User: The target is catechol 2,3-dioxygenase from Pseudonocardiaceae, and the binder is a nanobody.

Target sequence: MAQAPLLDGIHHLKLPVTDIQRSLAWYESRLGYATMTEFVEDGVLMGIAMGHPNGGPGMAIRLDPARAAAAAGFDYFAIGVPGKDAIDALADHLTSMGETHDGVHRTPVGWVLLGAHDPDGHEIRFYTVPLELPNGA

Starting nanobody: QVQLVESGGGLVQAGGSLRLSCGASGTISSIWWNGWYRQASGKQRELVASIFNNGNTNYADSVKGRFTISRDNAKNTVYLQMNSLKPEDTAVYYCKATILRGFRLRGYWGQGTQVTVSS

Where do they meet?

Expert: The site spans target strand residues, including H12, A34 to T37, F39 and A49, and the loops D8 to H11 and H52 to G56. Numbering is sequential along each chain, with no antibody scheme. All structures and outcomes here come from computation, not measurement.

User: What does the nanobody mutation L105T do?

Expert: Computed binding goes up. In CDR3, leucine rests against target M36, G51, H52 and G55. Threonine keeps the backbone pairing with G56 and adds hydrogen bonds to the backbone of H52, G55 and G56, while binder F103 gains contact with target M36. A small hydroxyl side chain probably suits this loop's exposed backbone. This design becomes the parent, on which the next step builds.

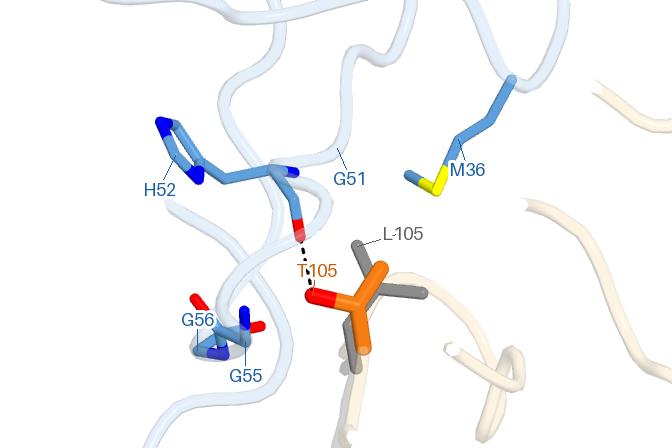
L105T beside target M36, G51, H52, G55 and G56, with the old side chain gray, the new one orange and target residues blue. In every panel, a dashed line is a polar contact in that particular model; the discussion ignores those that don't recur across predictions.

User: And G102R, also in CDR3?

Expert: It scores far below the parent and is dropped. Glycine only grazes target H11, and the model cannot place the arginine reliably, so contacts offer no explanation. The turn may need glycine's small size or flexibility.

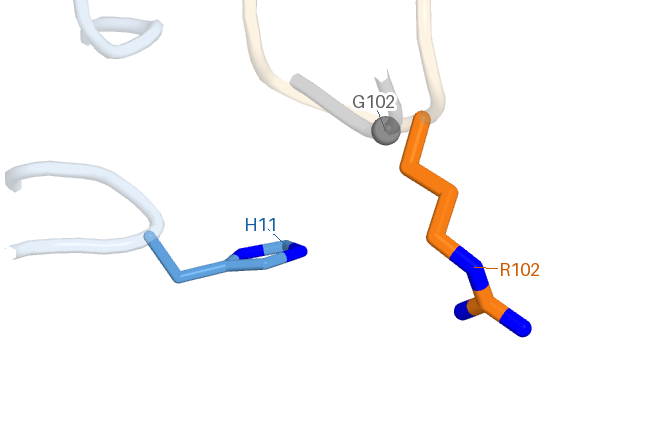
G102R beside target H11.

User: What about R101A next door?

Expert: Computed binding hardly moves, so R101 stays. Alanine gives up a salt bridge to target D8 and just brushes H11. Binder R106 now pairs with D8, which may compensate.

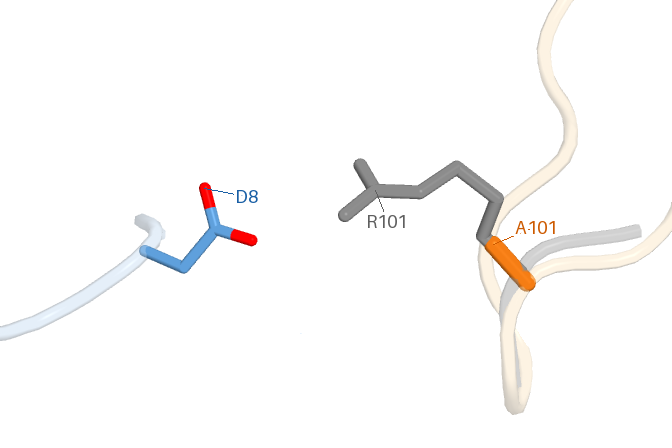
R101A beside target D8.

User: How does L100R fare?

Expert: The design is more likely to bind, by the model, and becomes the parent. Leucine at this CDR3 position lies against target M36. Arginine preserves that contact and hydrogen-bonds to T37 and the M36 backbone, although binder T105 stops packing against target G55. A long, flexible side chain may fit this strand better.

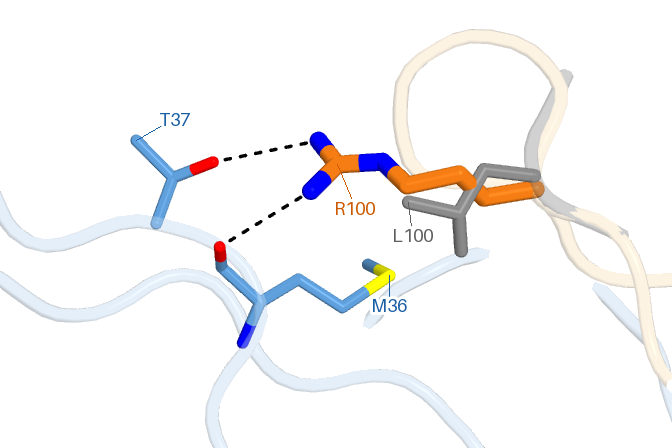
L100R beside target M36 and T37.

User: What happens with F103W?

Expert: It scores level with the parent and is not kept. In the middle of CDR3, either ring nestles among target H11, H12, M36, F39 and A49, with the same backbone hydrogen bonds to H11 and G58. The pocket seems to accept a larger ring without rewarding it.

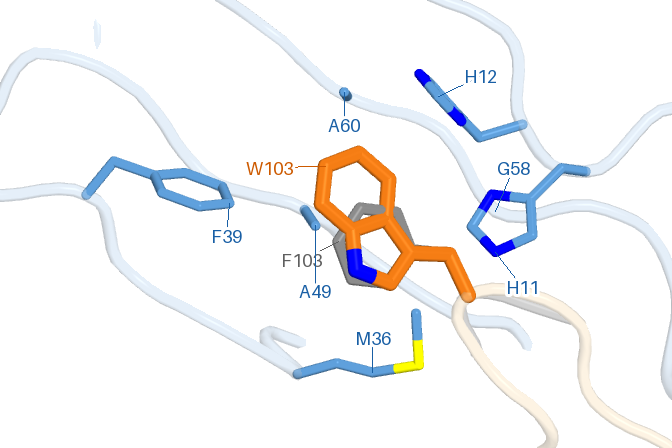
F103W among target H11, H12, M36, F39, A49, G58 and A60.

User: And W33Y, in CDR1?

Expert: Predicted binding is about the same, so the parent stands. Both aromatic side chains lean on target P53. Binder K96 gains a hydrogen bond to that proline's backbone, with no evident benefit.

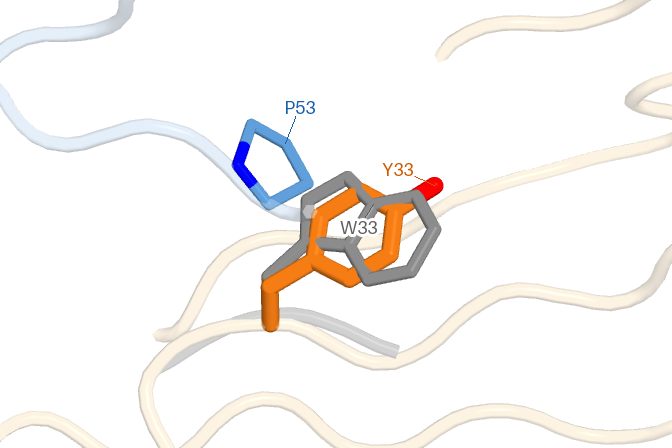
W33Y beside target P53.

User: What does F103I do?

Expert: It is predicted to diminish binding, and F103 stays. Isoleucine still touches much of the pocket, but loses target F39 and the backbone hydrogen bonds to H11 and G58. Contacts gained elsewhere, including binder framework Q44 with target D85, do not make up the difference. A short, branched side chain probably fills this space less well than a ring.

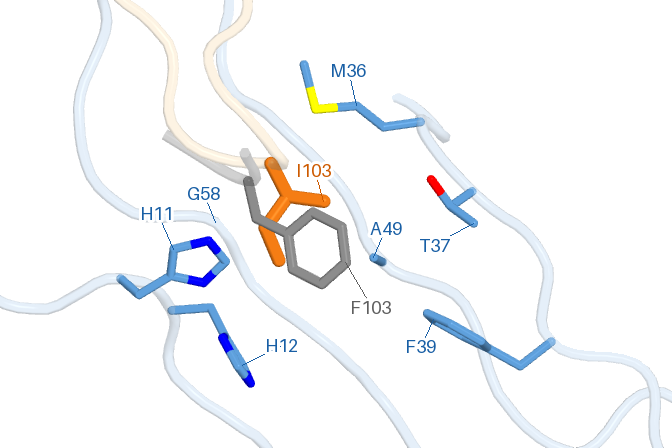
F103I among target H11, H12, M36, T37, F39, A49 and G58.

User: What if one step combines W33Y and G107P?

Expert: The pair is predicted to boost binding, and both mutations enter the parent. Y33 retains the contact with target P53, and binder K96 again bonds to the backbone there. In CDR3, G107 has no consistent partner, whereas proline sits against target N54. Binder R104 also gains packing with target D8. Since W33Y alone is neutral on the same parent, proline is the likely source of the gain, perhaps by also stiffening the loop.

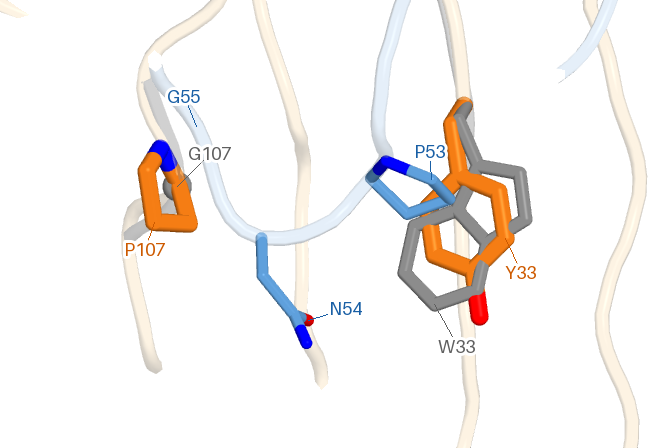
W33Y and G107P beside target P53, N54 and G55.

User: How about G102T?

Expert: Computed binding goes down, so glycine remains. Where glycine scarcely reaches target H11, threonine packs and hydrogen-bonds there, but binder F103 loses its own backbone bond to H11. Taken with G102R, this suggests that a side chain here disturbs the loop's fit.

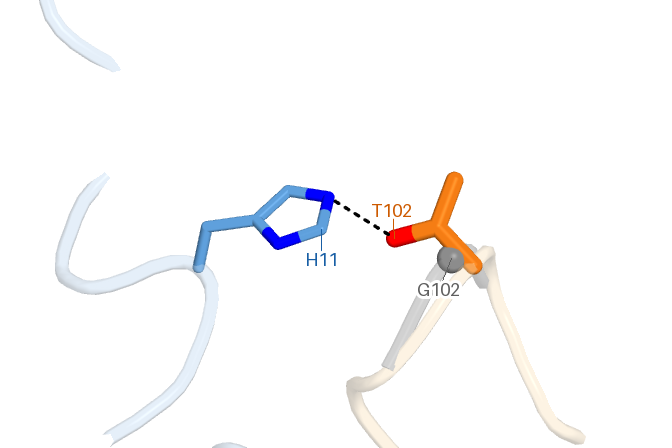
G102T beside target H11.

User: What comes of P107H?

Expert: By the model, this design is much less likely to bind, and it is set aside. Histidine trades proline's contact with target N54 for packing against P53 and hydrogen bonds to the P53 and G55 backbone. Meanwhile, binder F52 and T98 lose their hold on P53. The new contacts apparently come at the expense of established ones.

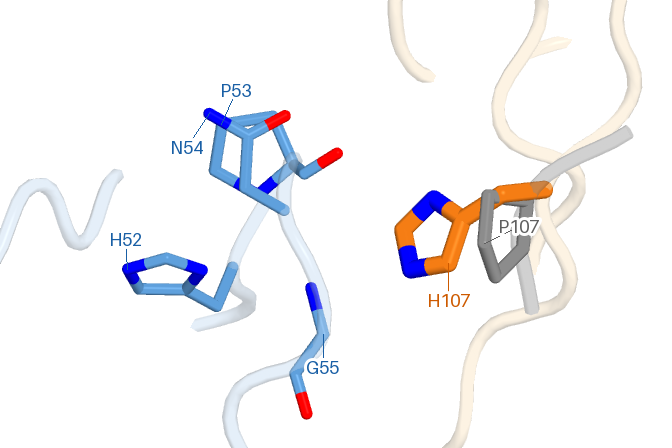
P107H beside target H52, P53, N54 and G55.

User: And R100M?

Expert: It scores on a par with the parent, which keeps R100. Methionine still lies against target M36 but lacks arginine's hydrogen bonds, and binder T105 loses its bond to target G55. Arginine's advantage over leucine may therefore owe more to its long, unbranched shape than to its polar tip.

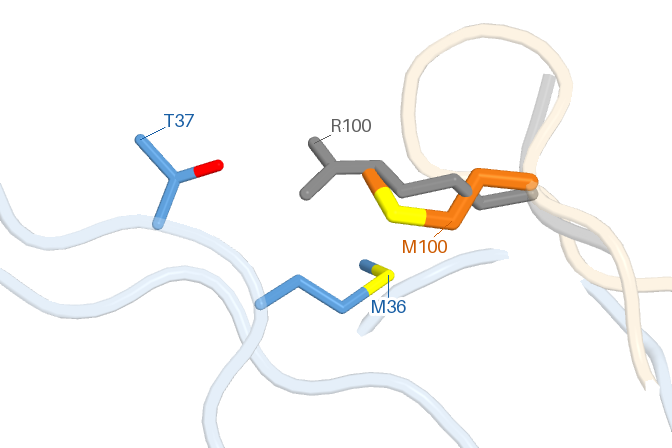
R100M beside target M36 and T37.

User: What about F52L in CDR2 together with R104F in CDR3?

Expert: The pair scores below the parent, and neither is kept. L52 holds on to target A34 but lets go of P53. F104 rests on target G56 and P57, giving up arginine's contact with H11 and its salt bridge and hydrogen bond to D8. Binder T105 also loses its bond to target G55. Lost packing or lost charge pairing could be responsible, and this step cannot separate them.

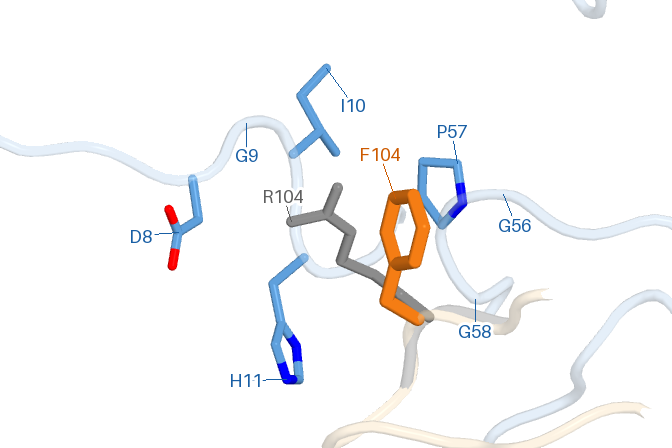
R104F beside target D8, G9, I10, H11, G56, P57 and G58.

User: How does P107Y compare?

Expert: The mutation is predicted to diminish binding, so proline stays. Tyrosine touches target N54 as proline does, and binder R104 adds contact with target I10, so the contacts do not explain the drop. Proline's constraint on the backbone may be what matters.

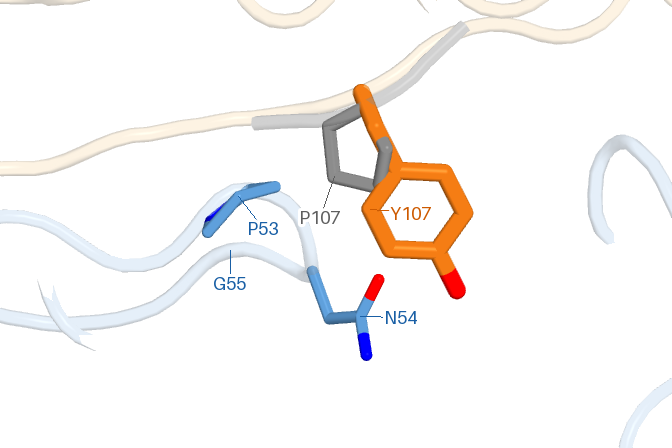
P107Y beside target P53, N54 and G55.

User: What does F103K do?

Expert: Computed binding goes down sharply, and the parent is unchanged. Lysine still meets target H11, H12, A49 and G58, but loses M36, F39 and the backbone bond to H11. Binder T105 loses its bond to target G55, while framework R45 and W109 pick up target P134. A charged chain is probably a poor substitute for a ring in this partly hydrophobic pocket.

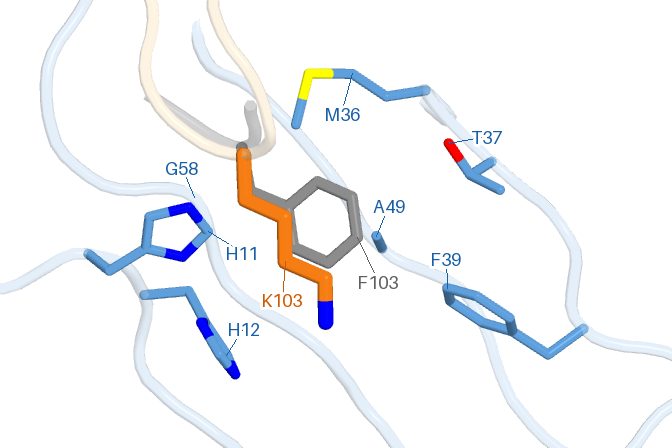
F103K among target H11, H12, M36, T37, F39, A49 and G58.

User: And F103Y?

Expert: The design is about as likely to bind as the parent, by the model, and F103 is retained. Tyrosine reproduces phenylalanine's contacts, though binder R104 slips off target P57. As with tryptophan, an aromatic ring appears to be enough.

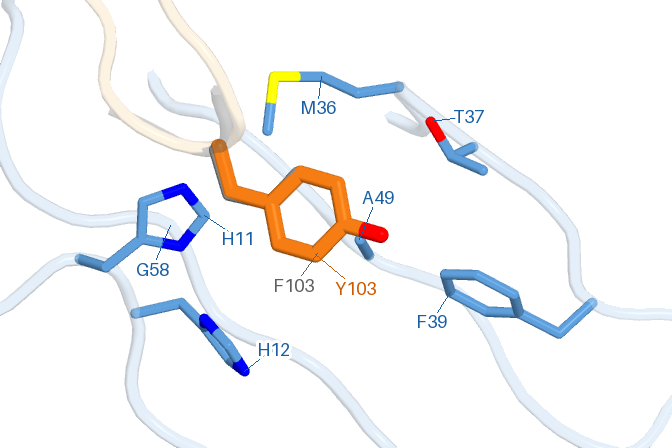
F103Y among target H11, H12, M36, T37, F39, A49 and G58.

User: Which design is best overall?

Expert: The one carrying W33Y, L100R, L105T and G107P. It scores far above the start, and its interface is predicted with confidence.

Final sequence: QVQLVESGGGLVQAGGSLRLSCGASGTISSIWYNGWYRQASGKQRELVASIFNNGNTNYADSVKGRFTISRDNAKNTVYLQMNSLKPEDTAVYYCKATIRRGFRTRPYWGQGTQVTVSS

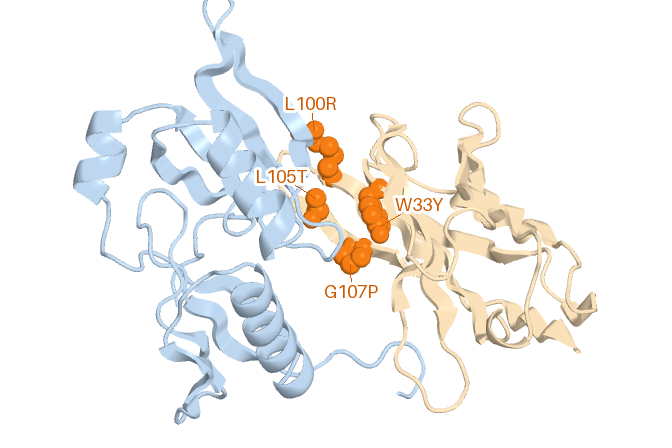
The whole final complex, with the target pale blue, the binder pale orange and side chains that differ from the start as orange spheres.

User: What does this target want from a binder?

Expert: The predictions favor a CDR3 that pairs with the target's backbone and sets an aromatic residue at 103, whether F, W or Y, among target H11, H12, M36, F39 and A49. Around it, they favor a long, unbranched R or M at 100 against target M36, glycine at 102, a small polar threonine at 105 along the target's H52 to G56 loop, and proline at 107 beside target N54.

Binder W32, F52, K96, T98 and either W or Y at 33 surround target P53, while binder R104 pairs with target D8. These look worth preserving, though their individual contributions are not isolated.

The predictions argue against isoleucine or lysine at 103, arginine or threonine at 102, histidine or tyrosine at 107, and F52L combined with R104F. They also caution against adding a hydrogen bond at the cost of contacts that other binder residues already make with target H11 or P53.